# Minibinder variants against ribonuclease VapC

The target was the bacterial ribonuclease VapC.

Target sequence: MSGEFIDTNVFIYLFDETDEHKRNIAEQLIRSALETRSACISHQVVQETLNVVTRKLPFPMSAENAQRFLEQILAPLWRVMPSLALYRRGLDLQSRYGFSFYDALIVAAALESGCTRLYTEDLQHGQQIDGLVIENPFLTED

Starting binder sequence: LSPVMIALLNKGESLARAAREEAEGSPLEGKYDKLIAKFERRAADIKARFEATSDPAEKKRLEDFLRFAVRQLELLLLALSIQNQ

Predicted starting complex, target first:
């Protein structure tokens, strides 16, 4: 109803050592999400985030720390599982809006979870899709 | 030590101190203790390696390593703090 869906790139900015401003924005967003329990993510966000933090960071997380990150930060927000309906909606969105396949699935997951807002850097800020508002939280720079 | 190393070590120490105070009497105390101890061992190793090298590239890599270690500590402590409420 008033939920917020969080895309992978927000989580990745938690670990970005080159852009302190975006890192702080991402931290504030994730802190609020954990405190209010009003935000959600999908299996796609979980697996994409885990792949990055274990394989692609300059100093990857150990298996122990990645498990802690999964259990303590990702799992509390995890609400959308794979389903036929999710992919059918994703394909419809891809056709209607021209999203990349994986972006269409993120938007579909946000709609499936009943979120009214999607936080992401990768889509057009302010775009509305079937009652979902796309927000790029990183546009408000100092 | 460089100003960057000093700042990062101080931030790590501050996080650990606040976390130990929060953990006192908590059913999660063991989880706090293990997380803090792992960080402290890692930070001590990084500090020792920083002091042992004169290579500027290695010094920079060790600063980045400590920065990432402090960030991971901060995030995991935040999650424990929320769970502890």
């Amino acid at each position: 109803m008033s939920g917020e869906f969080i895309d992978t790139n927000v989580f990745i900015y938690l670990f970005d050592e080159t852009d302190e401003h975006k890192r702080n924005i991402a931290e504030q967003l994730i802190r609020s999400a954990l405190e209010t329990r009003s935000a959600c993510i999908s299996h796609q966000v979980v697996q994409e985030t885990l792949n990055v933090v274990t394989r692609k960071l300059p100093f990857p997380m150990s298996a122990e720390n990645a498990q802690r990150f999964l259990e303590q930060i990702l799992a509390p927000l995890w609400r959308v599982m794979p389903s036929l309906a999710l992919y059918r909606r994703g394909l419809d969105l891809q056709s209607r809006y021209g999203f990349s396949f994986y972006d269409a699935l993120i938007v579909a997951a946000a709609l499936e979870s009943g979120c009214t807002r999607l936080y992401t850097e990768d889509l057009q800020h302010g775009q509305q899709i079937d009652g979902l508002v796309i927000e790029n939280p990183f546009l408000t720079e100092d | 030590l460089s100003p960057v190393m000093i700042a990062l070590l101080n931030k790590g120490e501050s996080l650990a101190r606040a976390a130990r105070e929060e953990a006192e009497g908590s059913p999660l105390e063991g989880k706090y203790d293990k997380l803090i101890a792992k960080f402290e061992r890692r930070a001590a190793d990084i500090k020792a390696r920083f002091e042992a090298t004169s290579d500027p590239a290695e010094k920079k890599r060790l600063e980045d390593f400590l920065r990432f270690a402090v960030r991971q500590l901060e995030l995991l402590l935040l999650a424990l703090s929320i769970q502890n409420q």

All structures and binding outcomes described here were predicted by computer, not measured.

## Helix 3 along the target's Arg23–Glu35 stretch

The first variant, Ile82→Phe in the binder, was computed to be unfavorable relative to the starting design. Near the end of helix 3, isoleucine had rested against the target's Leu34 and Glu35. With phenylalanine the binder could not be placed reliably, perhaps because the ring was too bulky for that spot.

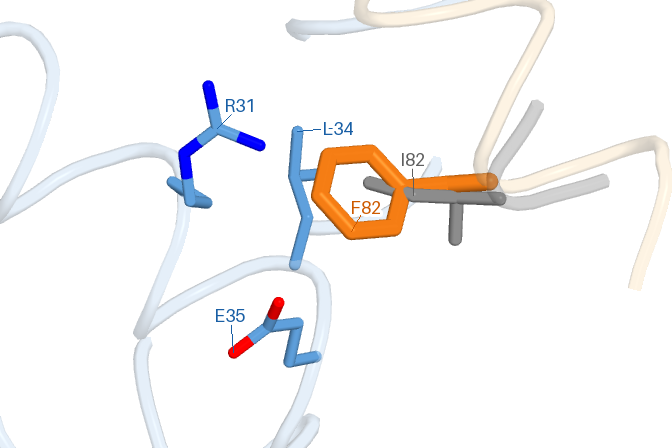
Ile82→Phe beside target Arg31, Leu34 and Glu35, with the old side chain in gray, the new one in orange and target residues in blue. In every panel, a dashed line is a polar contact in that particular model; the text counts only contacts that most of the models share.

Leu78→Met increased predicted affinity greatly and became the incumbent, the design on which further substitutions were made. Leucine had touched only the target's Arg31, whereas methionine also reached Glu27, plausibly thanks to its longer, more flexible chain. Nearby, the backbone of binder Leu76 gained a hydrogen bond to target Gln72, and binder Leu80 settled against that same glutamine.

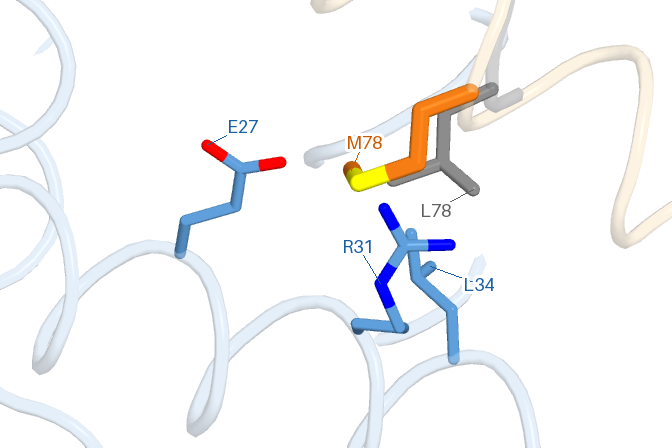
Leu78→Met with target Glu27, Arg31 and Leu34.

Arg71→Tyr was expected to give a much weaker binder. In the incumbent, this arginine hydrogen-bonded to the backbone of target Leu14, formed a salt bridge with target Glu27 and lay against target Arg23 despite their like charges. Tyrosine, which lacks the positive charge, found no lasting contact, and the binder docked differently.

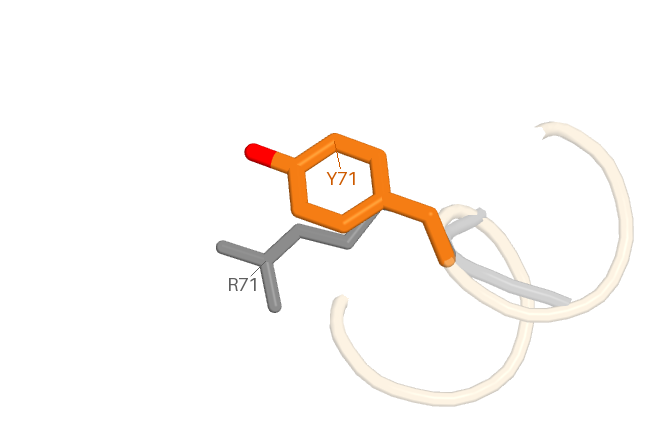
Arg71→Tyr, with the earlier binder superimposed on the variant's pose and no target residue near enough to draw.

## Helix 3 from the Phe59 loop to the target's helices

Asp64→Pro was predicted to be very harmful. The aspartate had leaned on Phe59 in a target loop, and the variant yielded no dependable model of the complex. Proline cannot donate a backbone hydrogen bond, so it probably distorted helix 3, which carried most of the interface.

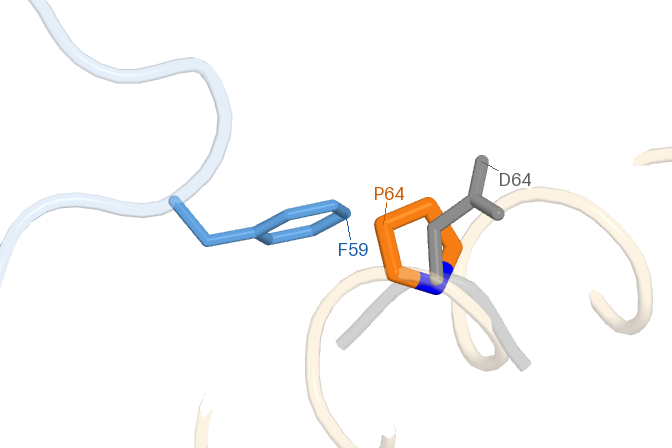
Asp64→Pro near target Phe59, with the variant superimposed on the earlier design's pose.

At the same position, Asp64→Phe decreased predicted affinity. The ring met target Pro58 instead of Phe59, and binder Arg61 also lost its contact with Phe59. Added hydrophobic bulk apparently did not make up for the looser hold on that loop residue.

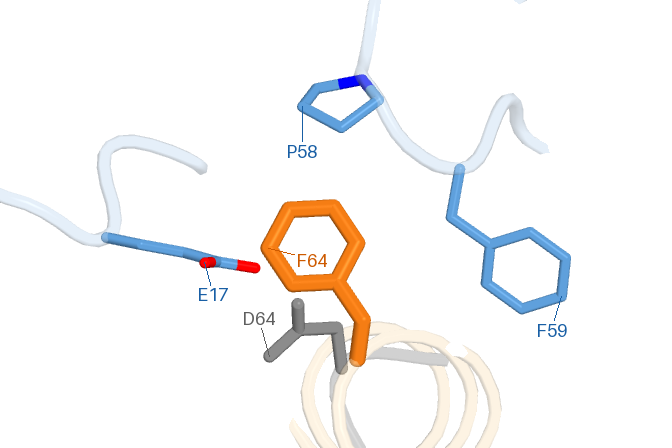
Asp64→Phe with target Glu17, Pro58 and Phe59.

Ile82→Lys was expected to hurt. The incumbent's isoleucine sat among target Arg31, Leu34 and Glu35, while lysine made no consistent contact and the binder shifted to another pose. Although lysine might have paired with Glu35, the site seemed to prefer compact nonpolar packing.

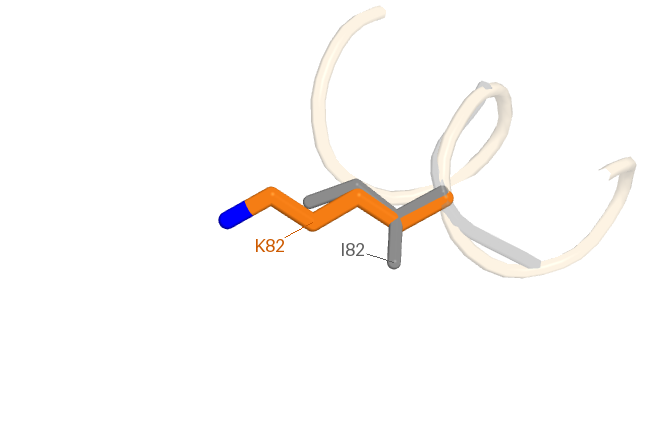
Ile82→Lys, with the earlier binder overlaid on the variant's pose and no target residue within drawing range.

Predicted affinity fell sharply with Ala79→Met. The alanine's methyl group had fitted against target Gln72 and Ile73, and with methionine no trustworthy pose emerged. The helices likely approached too closely here to admit a long side chain.

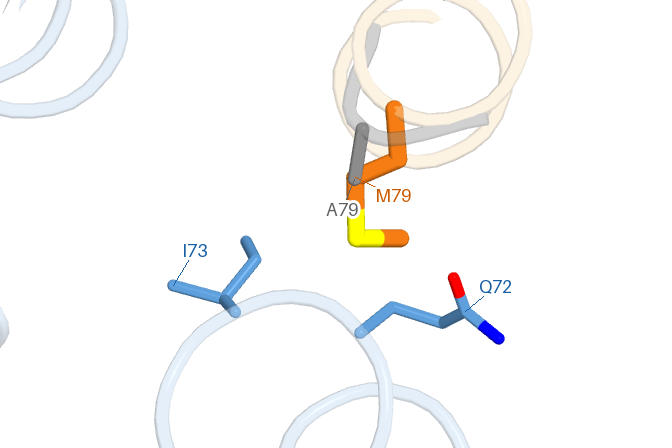
Ala79→Met with target Gln72 and Ile73.

Arg71→Lys was computed to be strongly unfavorable. Lysine stayed beside the like-charged target Arg23 but lost both the hydrogen bond to the Leu14 backbone and the salt bridge with Glu27. Binder Met78 also lost touch with Glu27, and new contacts from binder Lys38 and Leu75 did not compensate. Together with the tyrosine result, this suggested that the position needed arginine's reach and multiple hydrogen-bond donors, beyond charge alone.

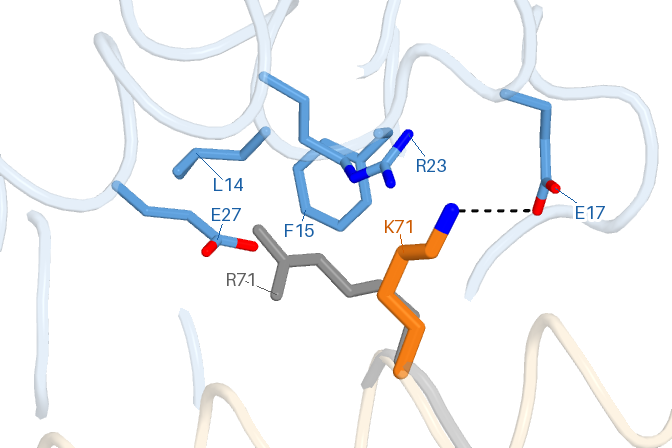
Arg71→Lys among target Leu14, Phe15, Glu17, Arg23 and Glu27.

The binder substitution Gln72→Asn was expected to weaken binding severely. Glutamine had lain against target Met61 and hydrogen-bonded to target Asn65, whereas the variant could not be docked with confidence. Asparagine carries the same amide on a chain one carbon shorter, so lost reach was a plausible cause.

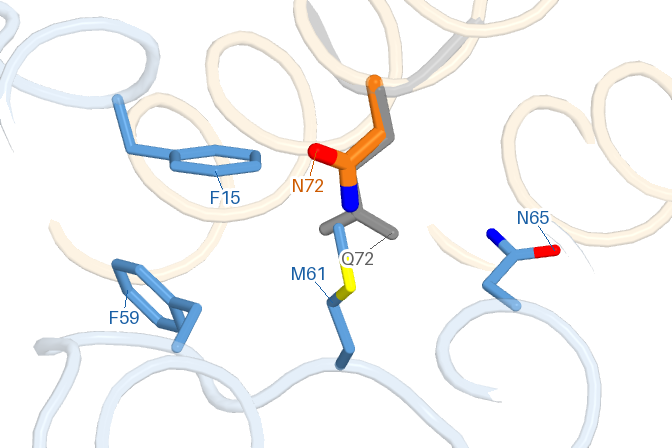
Gln72→Asn near target Phe15, Phe59, Met61 and Asn65, with the variant overlaid on the earlier design's pose.

## Helix 2 and the contact face of helix 3

Lys34→Ala, in binder helix 2, was predicted to be helpful and joined Met78 in the incumbent. Both side chains only grazed target Arg68, so the local contacts did not explain the gain. Farther away, binder Phe68 exchanged its contacts with target Glu17 and Pro58 for Phe15 and Leu57. Alanine's strong preference for helices may have contributed.

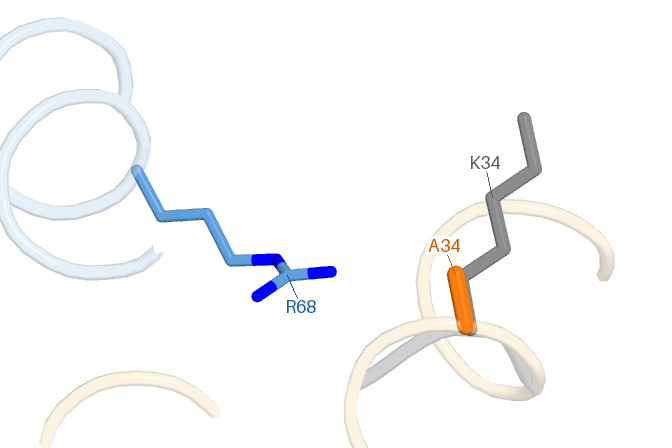
Lys34→Ala beside target Arg68.

With Met78→Asp, predicted affinity decreased steeply. Methionine had rested on target Arg31, but aspartate formed no stable contact, even with that oppositely charged residue, and the pose changed. Across leucine, methionine and aspartate, the position appeared to reward a long nonpolar chain lying along the arginine.

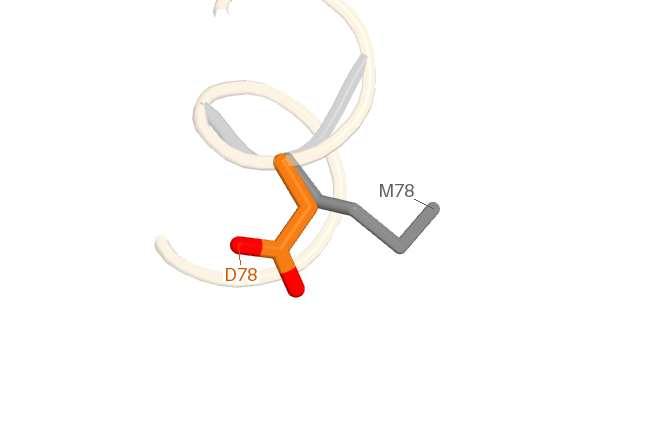
Met78→Asp, with the earlier binder superimposed on the variant's pose and no target residue close enough to show.

Leu80→His was expected to hurt considerably. Histidine still touched target Gln72, and binder Gln83 picked up a contact with target Pro76. However, the hydrogen bond from the binder's Leu76 backbone to target Gln72 disappeared, suggesting that the ring had disturbed the glutamine's placement.

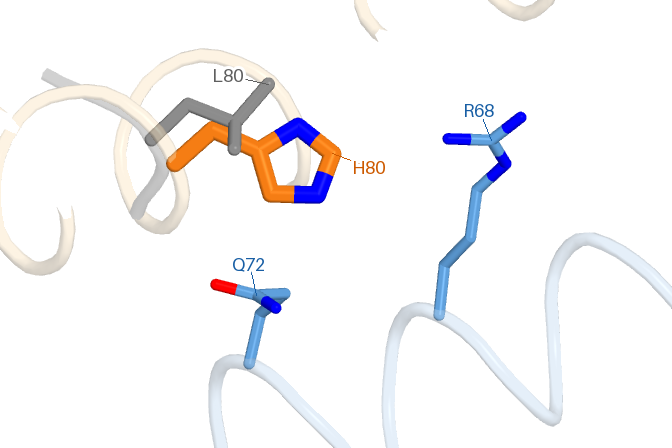
Leu80→His with target Arg68 and Gln72.

Arg67→Asn was computed to be unfavorable. Arginine's packing against target Glu17 gave way to a hydrogen bond with it. Meanwhile, binder Arg71 moved its salt bridge from target Glu27 to Glu17, and binder Phe68 slid from target Phe15 and Leu57 back to Glu17 and Pro58. The new bond may have been worth less than the arrangement it displaced.

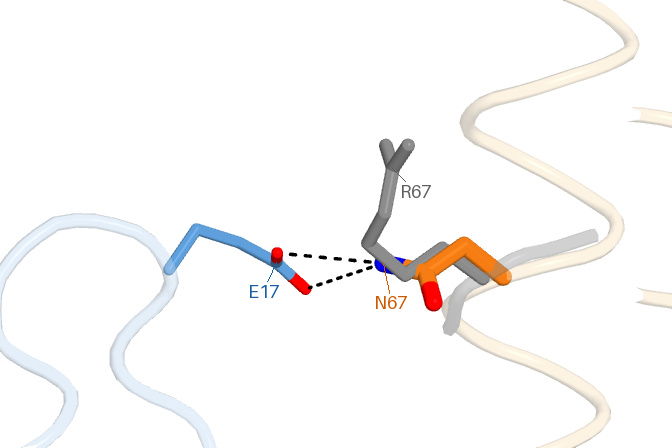
Arg67→Asn beside target Glu17.

The Leu80→Thr variant was expected to be a far weaker binder. Threonine made its own hydrogen bond to target Gln72, where leucine had simply packed, but the bond from the binder's Leu76 backbone was lost again. That both polar replacements shared this loss suggested that leucine held the glutamine in place without competing for its amide.

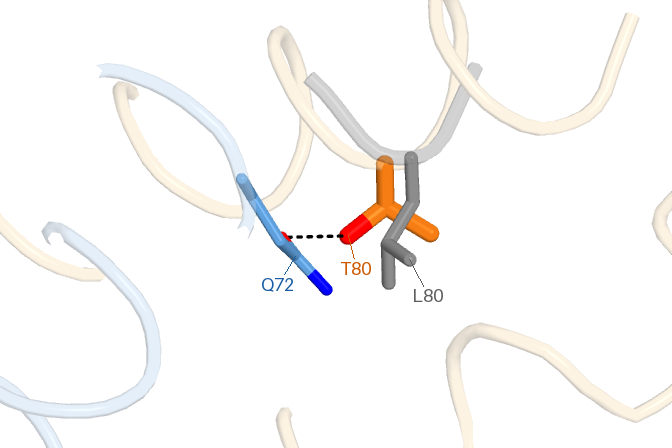
Leu80→Thr beside target Gln72.

Ala79→Tyr was predicted to be highly harmful. In place of alanine's close fit against target Gln72 and Ile73, there was no reliable bound arrangement to inspect. As with methionine, lack of room was the simplest reading.

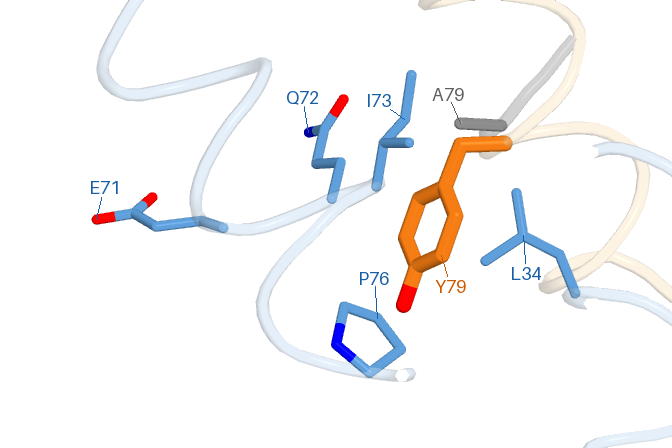
Ala79→Tyr among target Leu34, Glu71, Gln72, Ile73 and Pro76.

## The Glu17 and Phe59 loops and the tip of helix 3

Phe68→Ile brought a large decrease in predicted affinity. The binder's ring had contacted target Phe15, Leu57 and Phe59. Isoleucine kept only Phe59 of these and touched Glu17, while binder Arg61 lost its contact with Phe59. A smaller, branched side chain probably could not span this hydrophobic patch.

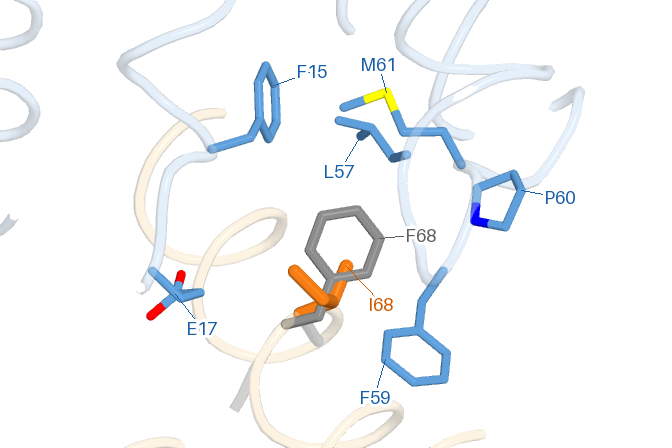
Phe68→Ile among target Phe15, Glu17, Leu57, Phe59, Pro60 and Met61.

Phe65→Ala was predicted to be harmless but offered no clear gain, so the incumbent kept its phenylalanine. Alanine still touched target Phe59, and binder Phe68 traded target Phe15 and Leu57 for Glu17 and Pro58. The ring at position 65 therefore seemed dispensable, unlike the one at 68.

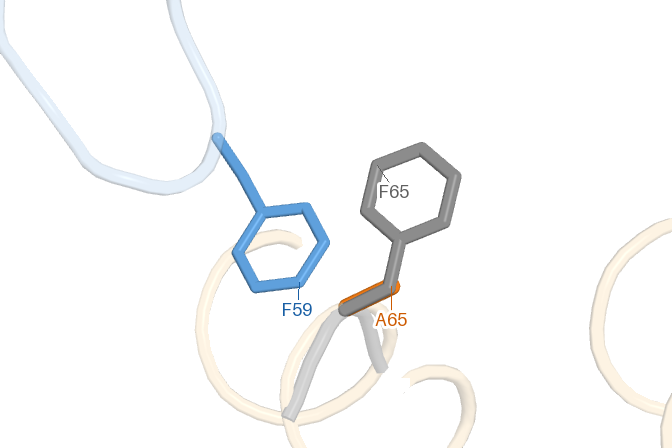
Phe65→Ala beside target Phe59.

Ile82→Asn was computed to be very unfavorable. Isoleucine's contacts with target Arg31, Leu34 and Glu35 vanished, asparagine made no persistent ones, and the binder sat differently. With aromatic, charged and small polar replacements all faring worse, the site appeared to select for both size and hydrophobicity.

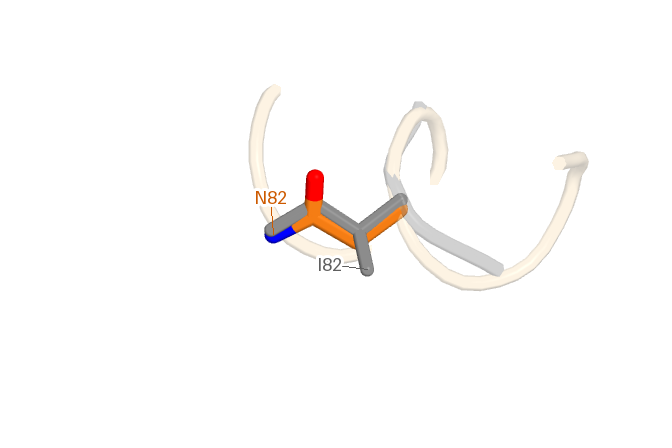
Ile82→Asn, with the earlier binder overlaid on the variant's pose and no target residue near enough to appear.

Asp64→Arg increased predicted affinity and was carried into the incumbent. Where aspartate had touched only target Phe59, arginine lay against Glu17, Pro58 and Phe59 and formed a salt bridge with Glu17. Binder Arg67 gave up its contact with that glutamate, and binder Phe68 left target Phe15 for Glu17 and Pro58. Arginine likely helped by adding a complementary charge while preserving both the helix and the Phe59 contact, a combination that neither proline nor phenylalanine offered.

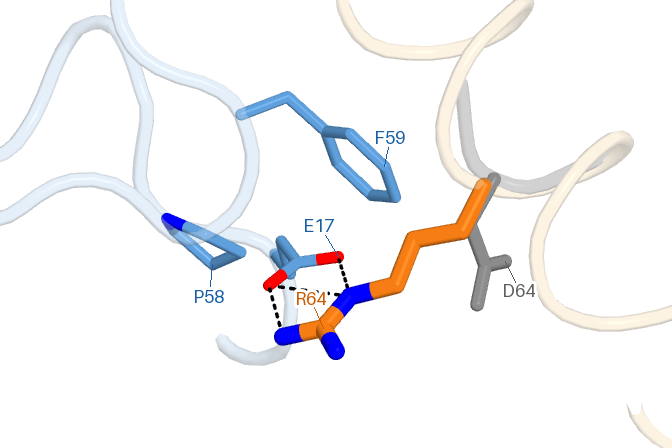
Asp64→Arg with target Glu17, Pro58 and Phe59.

## The whole interface

The best design was Lys34→Ala + Asp64→Arg + Leu78→Met. It was expected to be a much stronger binder than the starting design, and its interface was modelled with confidence.

Final binder sequence: LSPVMIALLNKGESLARAAREEAEGSPLEGKYDALIAKFERRAADIKARFEATSDPAEKKRLERFLRFAVRQLELLLMALSIQNQ

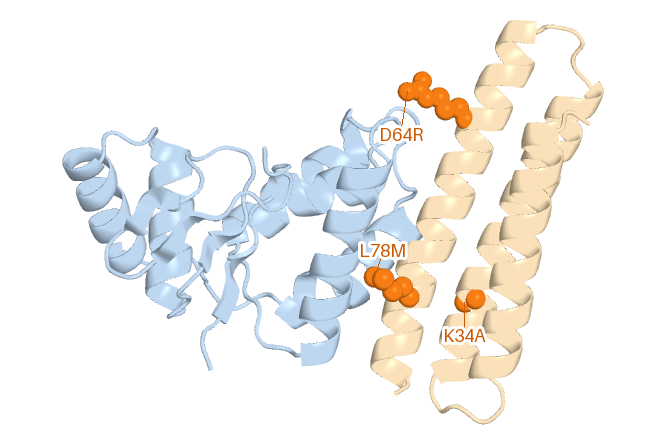
The final complex, with the target in pale blue, the binder in pale orange and the substituted side chains Ala34, Arg64 and Met78 as orange spheres.

The predictions favored an interface carried by helix 3. At the target's Glu17 and Phe59 loops, they preferred arginine at binder position 64 and an aromatic ring at 68, while 65 tolerated alanine. Arginine was also preferred to asparagine at 67, though this was tested only before Arg64 took over the Glu17 contact. Mid-helix, they favored long polar side chains: binder Arg71 for the target's Leu14 backbone and Glu27, and binder Gln72 for target Met61 and Asn65.

Toward the helix's end, they favored nonpolar residues of the appropriate size: methionine at 78 along target Arg31, alanine at 79 against target Gln72 and Ile73, leucine at 80 beside that glutamine, and isoleucine at 82 on target Leu34. Binder Leu75 and Leu76 supplied further packing, and binder Lys38 paired with target Glu64, but none of these was varied. At the edge of the interface, alanine was preferred to lysine at binder position 34.

The predictions argued against proline or phenylalanine at 64, bulk at 79, an aromatic ring at 82, and polar or charged side chains at 78, 80 and 82. They also heavily penalized the seemingly conservative substitutions Arg71→Lys and Gln72→Asn, which kept the charge or the amide but shortened the reach.